Mutating a minibinder against a rhodanese-like protein from Formosa

The target was a rhodanese-like domain-containing protein from Formosa, possibly a single domain of it, with this sequence: MGLLDFLFRKQKRDIEHFKSKGAIILDVRTPKEYKKDHIIGSENVPIDQLQQKKSTLKKAQKPFIVCCASGVRSAKAVKFLLLNGIEATNGGSYKSLKKIL

The starting design was a helical minibinder of 82 residues: SAAIADLSEEELDMIKNAAANLWLQFLRMLRDMARRGTGGFSRETLRRLARAADRIHNDFLRELGDPDPDLDDIFEQDFIDN

A model of the two together, with the target as the first chain:
């Protein structure tokens, strides 16, 4: 079993676990990207607005599955959320995440 | 010299996603060590390792042609302290 396969399976397992806990899907793409296509029921908080929305996200008291276009912005968003005591996992690209929800 | 340029957009996205997950796991490991006081490393050493990991991750993304600049600078906090 290769390292990439192990990492993708772990990511999928973590997503399924967060889903079972009622996690909110958080899309950190721009409003233009989100309006064109997105996961139905997801919330849009562009990554450059996360600092401003920190208190609101923390008050939700729910875990987050974070997504973006490729997984890069969402991973940075997960780091930010974890720094602030907010439970989160990287959901990767919204297109891939959509397929396993 | 052009090996990375031969990857498809889909292959690049897979690699970027995998690298991001490794980076997050490494940061979590360092924070766990800081919280438990294990491994014999000072808190300052763990901070330096976490900052180095951030720089390496950002440099790797630039090598792969990531168009977004260093957004981590707007979130700069010592991950291991929280």
């Amino acid at each position: 079993m290769g390292l990439l396969d192990f990492l993708f399976r772990k990511q999928k397992r973590d997503i399924e676990h967060f889903k079972s806990k009622g996690a909110i899907i958080l899309d950190v793409r721009t409003p233009k990207e989100y309006k064109k296509d997105h996961i139905i029921g997801s919330e849009n908080v562009p990554i450059d607005q996360l600092q401003q929305k920190k208190s609101t996200l923390k008050k939700a008291q729910k875990p987050f599955i974070v997504c973006c276009a490729s997984g890069v912005r969402s991973a940075k968003a997960v780091k930010f959320l974890l720094l602030n005591g907010i439970e989160a996992t990287n959901g990767g690209s919204y297109k891939s995440l959509k397929k396993i929800l | 010299s052009a090996a990375i340029a031969d990857l498809s957009e889909e292959e690049l996205d897979m690699i970027k996603n995998a690298a991001a997950n490794l980076w997050l796991q490494f940061l979590r490991m360092l924070r766990d060590m800081a919280r438990r006081g294990t491994g014999g490393f000072s808190r300052e050493t763990l901070r330096r390792l976490a900052r180095a990991a951030d720089r390496i991750h950002n440099d790797f993304l630039r090598e792969l042609g990531d168009p977004d600049p260093d957004l981590d600078d707007i979130f700069e906090q010592d991950f291991i302290d929280n």

The site centred on the target helix running from Val72 to Asn84, where Ala75, Val78, Phe80, Leu82 and Leu83 offered nonpolar surface among the positive charges of Arg73, Lys76 and Lys79. Around it lay helical residues near the target's N terminus, including Leu7, Phe8, Lys10 and Gln11, a patch at Ile47 and Leu50, and Asn90 in a strand. Every structure and outcome here was computed, and none was measured in a laboratory. Each mutant was compared with the reference, the best design so far, which at first was the starting design.

Asp54Tyr, in the binder's third helix, was predicted to diminish binding greatly. The aspartate had formed a salt bridge with target Lys79, whereas the mutant could not be placed on the target with confidence. Tyrosine is both neutral and much larger, so lost charge pairing, crowding or both could have been responsible.

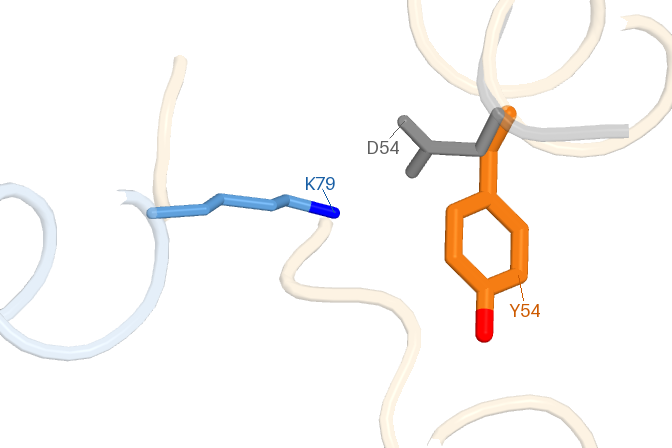
Asp54Tyr is laid onto the reference pose beside target Lys79, with the old side chain gray, the new one orange and the target residue blue. Each close-up shows one of several predicted models, with close polar atoms joined by dashes; only those that persist from model to model count as bonds in the text.

Asn82Gln, at the binder's C terminus, left predicted affinity about the same. Both amides rested against target Leu83, suggesting room for an extra methylene. Elsewhere, binder Asp68 gained a salt bridge to target Lys76, while binder Phe75 left target Ile47 and Leu50. The mutation was not kept.

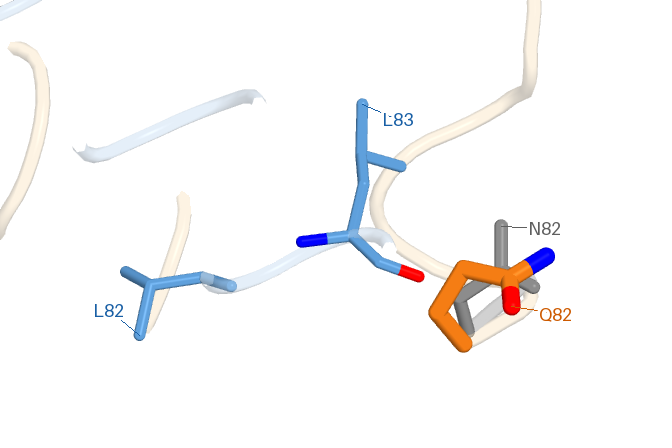
Asn82Gln is shown with target Leu82 and Leu83.

With Leu24Met, in the binder's second helix, predicted affinity was far lower. Leucine had nestled against target Ala75, Val78 and Lys79, but methionine only grazed target Leu82. Binder Phe75 again lost two contacts, though that loss had been tolerated in the previous mutant. The likelier cause was local: a flexible, unbranched chain apparently could not fill the space as leucine did, although both are hydrophobic.

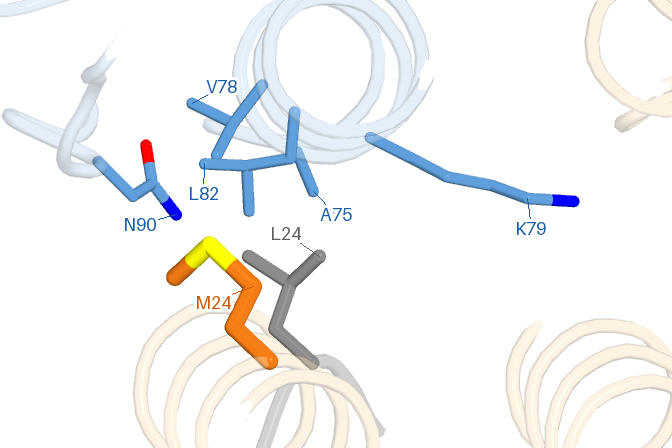
Leu24Met is shown with target Ala75, Val78, Lys79 and Leu82.

Gln77Arg, in the binder's final loop, made little difference to predicted binding. Arginine retained glutamine's packing against target Leu83 and added hydrogen bonds to that residue's backbone and to target Asn84. Surface hydrogen bonds compete with water, which may be why they brought no net gain. The reference kept its glutamine.

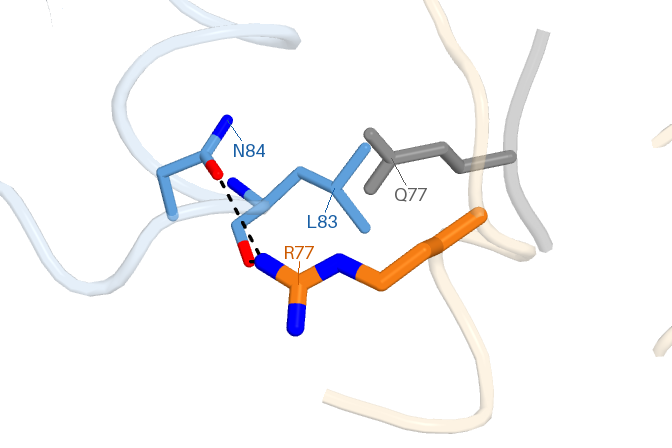
Gln77Arg appears beside target Leu83 and Asn84.

Leu71Phe, in the binder's fourth helix, was also neutral for predicted affinity. Leucine had touched target Ile47, and the ring reached both Ile47 and Lys76. Meanwhile binder Phe75 traded target Ile47 and Leu50 for Lys79, and binder Arg28 lost its hydrogen bond to the backbone of target Ala88. The added bulk seemed merely to redistribute contacts, and it was not retained.

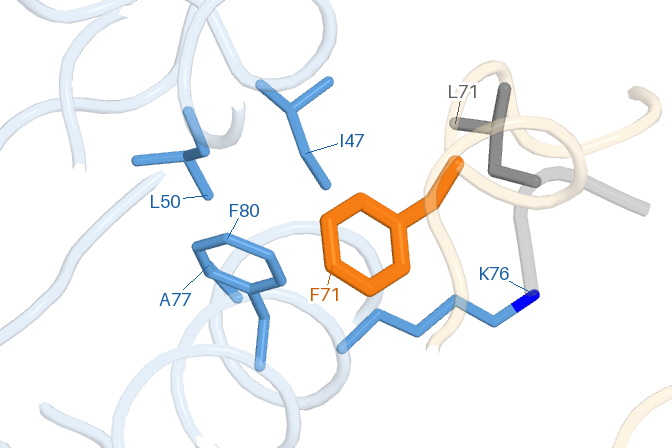
Leu71Phe is shown with target Ile47, Leu50, Lys76 and Phe80.

Arg31Gln, in the binder's second helix, left predicted binding essentially unchanged. Arginine had donated a hydrogen bond to the backbone of target Leu82. Glutamine found no lasting partner, and binder Phe79 also lost touch with Leu82. These contacts appeared dispensable, but removing them offered no advantage, so the reference stood.

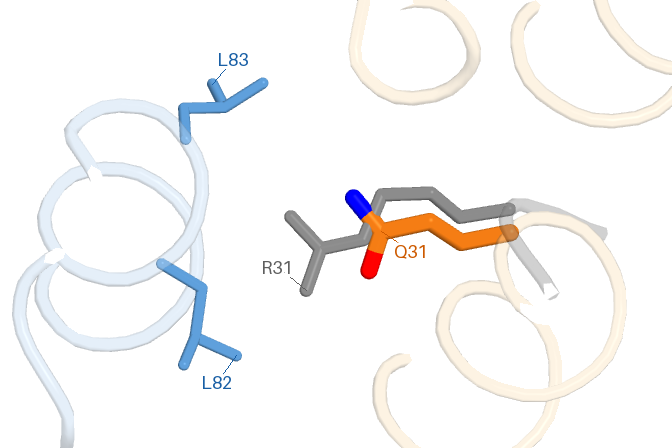
Arg31Gln is drawn near target Leu82 and Leu83.

Leu24Ile lowered predicted affinity. Of leucine's three target partners, isoleucine held only Lys79, and the hydrogen bond from binder Asn58 to target Lys76 disappeared too. Because the two side chains are isomers, the result pointed to shape. Isoleucine branches closer to the backbone, which probably kept it from covering target Ala75 and Val78.

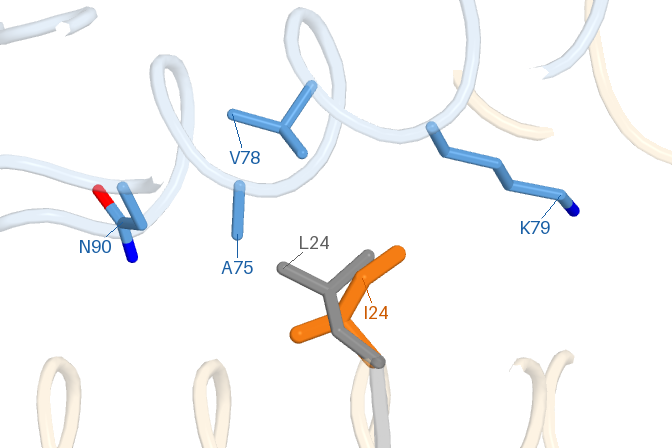
Leu24Ile is shown with target Ala75, Val78, Lys79 and Asn90.

For Leu24Tyr, predicted affinity was much lower. Leucine's close fit against the target helix gave way to a complex with no reliable arrangement. New contacts therefore could not be read, but a long, rigid ring with a polar tip was plausibly too much for the space.

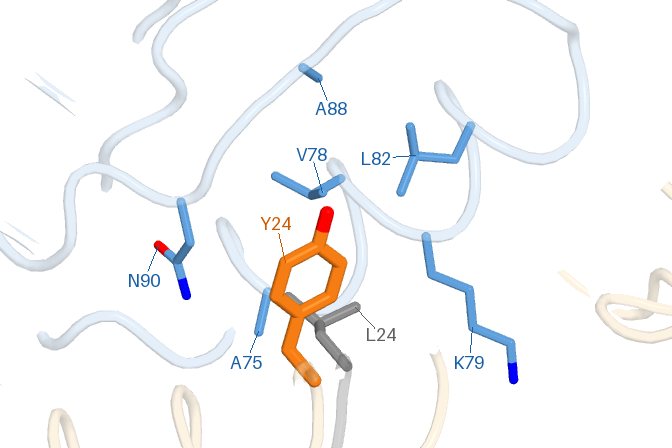
Leu24Tyr is drawn among target Ala75, Val78, Lys79, Leu82 and Ala88.

Leu24Trp was likewise predicted to diminish binding sharply, and again no trustworthy placement emerged. Tryptophan offers far more nonpolar surface than leucine, but surface helps only if it fits, and the space by target Ala75, Val78 and Lys79 seemed too tight. The starting design remained the reference.

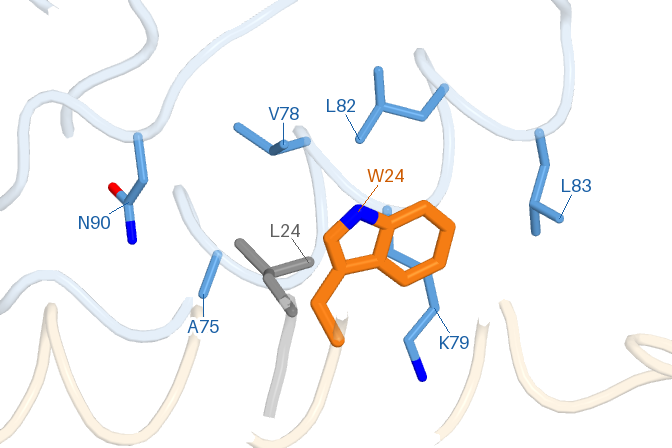
Leu24Trp is drawn among target Ala75, Val78, Lys79, Leu82 and Leu83.

Ala20Leu, one turn earlier in the same binder helix, gave lower predicted affinity. Both residues only brushed target Gly71, Ala75 and Asn90, yet the binder shifted. Its Asn17 and Asn21 lost their hydrogen bonds to target Gln11 and Asn90, and new contacts, including a salt bridge from binder Glu10 to target Lys99, did not compensate. Alanine's smallness may have let the helix sit close.

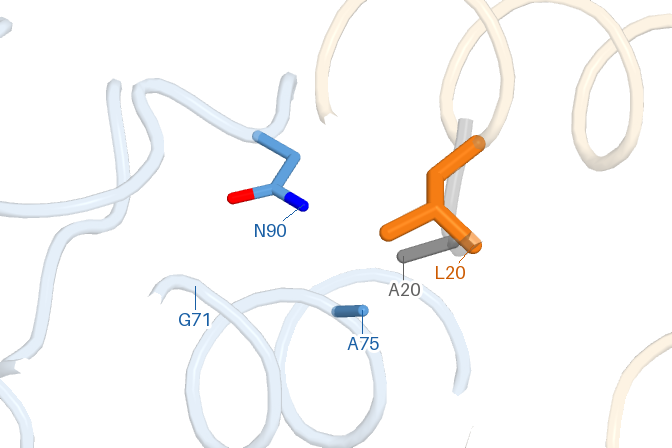
Ala20Leu is shown with target Gly71, Ala75 and Asn90.

Met14Gly, also in the binder's second helix, had no clear effect on predicted affinity. Methionine had lain against target Phe8, which glycine scarcely reached. Since even removing the side chain was tolerated, this contact probably contributed little. The reference stayed as it was.

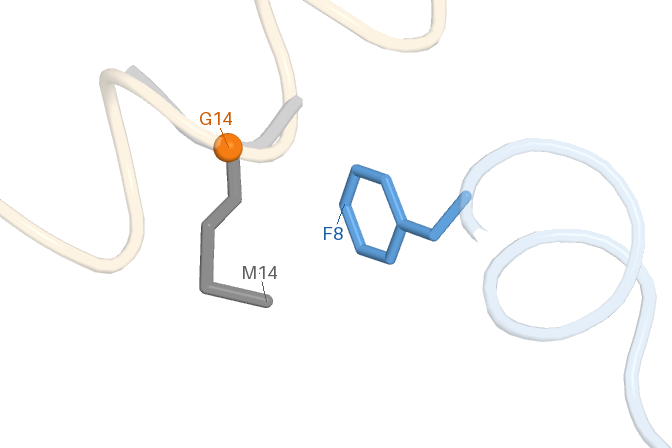
Met14Gly appears next to target Phe8.

Gln25Met, farther along that helix, was predicted to boost binding. Both side chains leaned on target Lys10, so the contacts alone did not explain the gain. One possibility is that nonpolar methionine better suited the hydrocarbon stem of lysine, which is charged only at its tip. This mutant became the reference, and Met25 was carried forward.

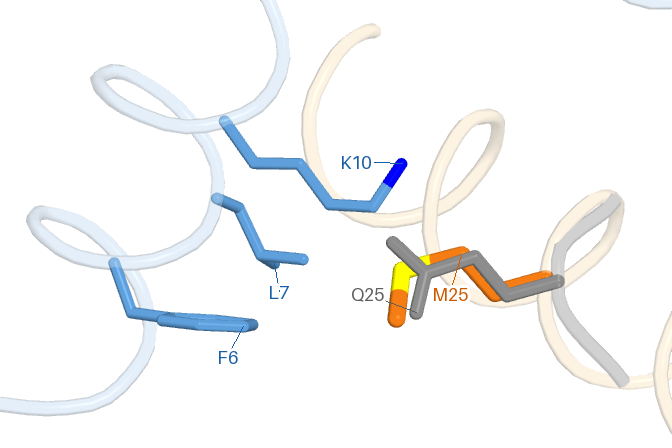
Gln25Met is shown with target Phe6, Leu7 and Lys10.

With Trp23Ala, in the binder's second helix, predicted affinity fell far below that of the new reference. The indole had spanned target Ala75, Lys76 and Lys79, whereas alanine kept no stable contact. The binder moved, losing among other contacts the hydrogen bond from its Asn17 to target Gln11. A new bond from binder His57 to target Lys79 did not rescue it, suggesting that tryptophan had anchored the whole arrangement.

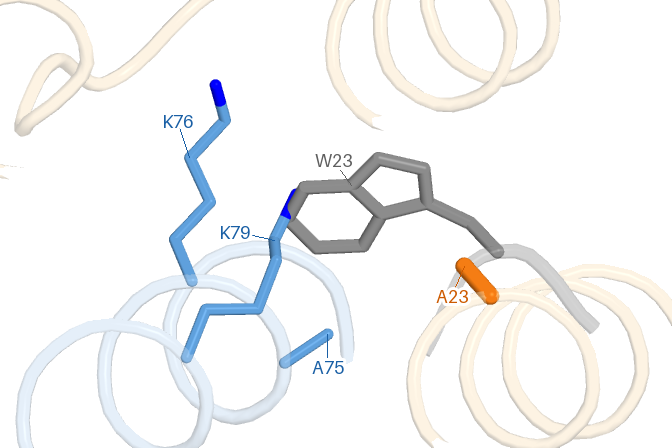
Trp23Ala is shown with target Ala75, Lys76 and Lys79.

Pro69Ala, at the start of the binder's fourth helix, gave higher predicted affinity. Neither residue did more than skim target Lys76. The neighbouring binder Asp68, however, now packed against target Arg73, formed a salt bridge with it, and made a backbone hydrogen bond with target Lys76. Removing proline's ring may have let the chain settle against this positive patch. The mutant, carrying Met25 and Ala69, became the reference.

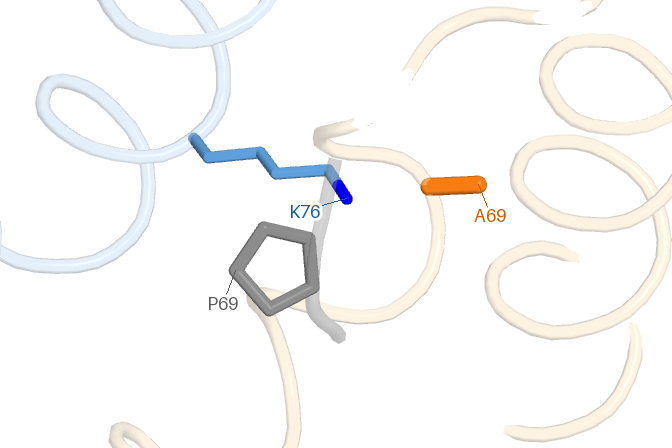
Pro69Ala appears beside target Lys76, with the old binder laid onto the new pose.

Leu24Gln was predicted to diminish binding severely. Glutamine touched target Val78 but gave up Ala75 and Lys79, and the hydrogen bonds from binder Asn21 to target Asn90 and from binder Asp68 to target Lys76 were lost. A polar amide was presumably a poor match for this nonpolar surface, and like methionine it lacked leucine's forked hydrocarbon tip.

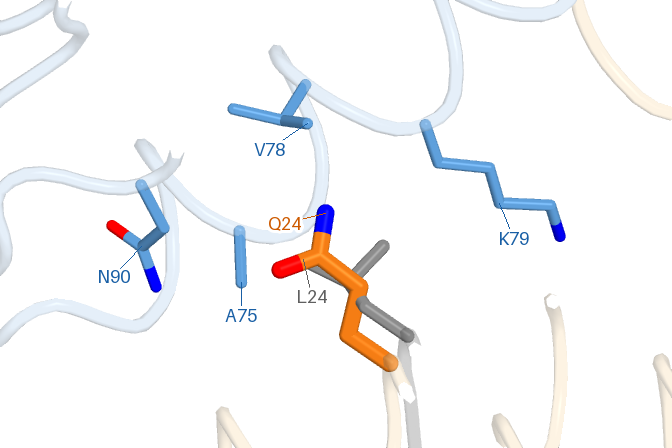
Leu24Gln is shown with target Ala75, Val78, Lys79 and Asn90.

For Trp23Tyr, predicted affinity was lower. Tyrosine formed a hydrogen bond with target Lys79 in place of tryptophan's packing across Ala75, Lys76 and Lys79, and binder Arg28 bonded to the backbone of target Ala88. The setback was milder than with alanine, consistent with a smaller ring only partly replacing the broad indole.

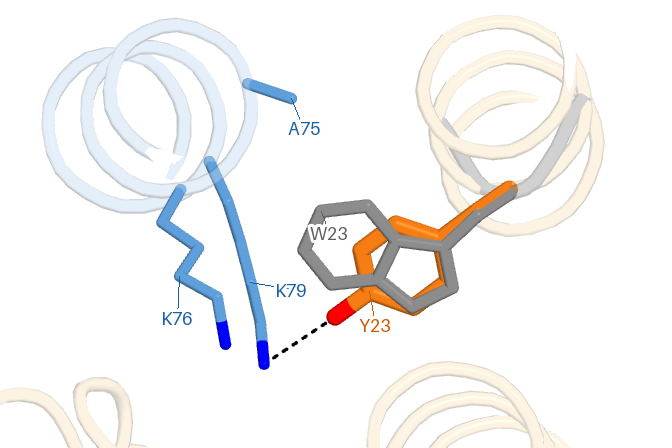
Trp23Tyr is drawn against target Ala75, Lys76 and Lys79.

Asn17Ser, in the binder's second helix, was predicted to diminish binding. In this reference, asparagine formed hydrogen bonds with both target Gln11 and Asn90. Serine made only glancing contact with target Phe8, Gln11, Ser70 and Gly92, and was probably too short to bridge the amide's two partners.

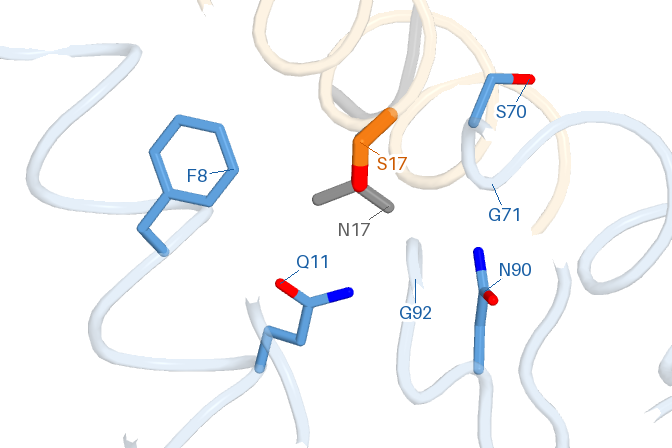
Asn17Ser is shown with target Phe8, Gln11, Ser70, Asn90 and Gly92.

The best design overall combined Gln25Met and Pro69Ala. Its interface was modelled with confidence, and its predicted affinity was far higher than that of the starting design. Its sequence was: SAAIADLSEEELDMIKNAAANLWLMFLRMLRDMARRGTGGFSRETLRRLARAADRIHNDFLRELGDPDADLDDIFEQDFIDN

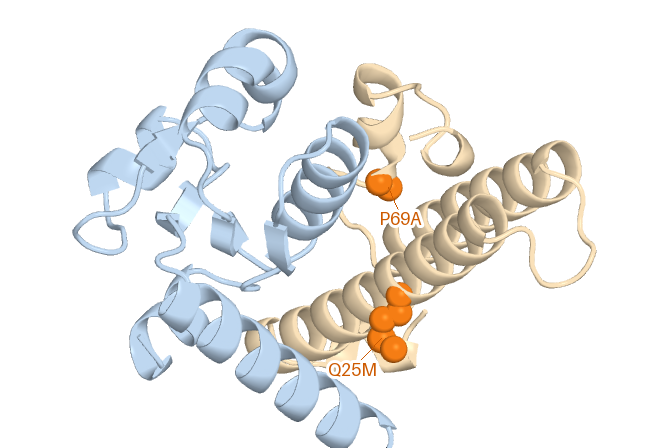
The final complex is shown with the target pale blue, the binder pale orange, and the side chains from Gln25Met and Pro69Ala as orange spheres.

Taken together, the predictions favored a binder anchored by Trp23 and Leu24 on target Ala75, Lys76, Val78 and Lys79. Binder position 23 called for a broad aromatic face, and position 24 for leucine, which outdid every replacement tried. Around that core, they favored a small residue at binder position 20, an amide at 17 reaching target Gln11 and Asn90, and probably an acid at 54 facing target Lys79, though each rested on a single substitution. Methionine was preferred at binder position 25, beside target Lys10, as was alanine at 69, with binder Asp68 engaging target Arg73 and Lys76. Binder positions 14, 31, 71, 77 and 82 tolerated the changes tried without benefit. The predictions argued against reshaping or crowding the core, shrinking its tryptophan, and giving up the polar pairings beside it.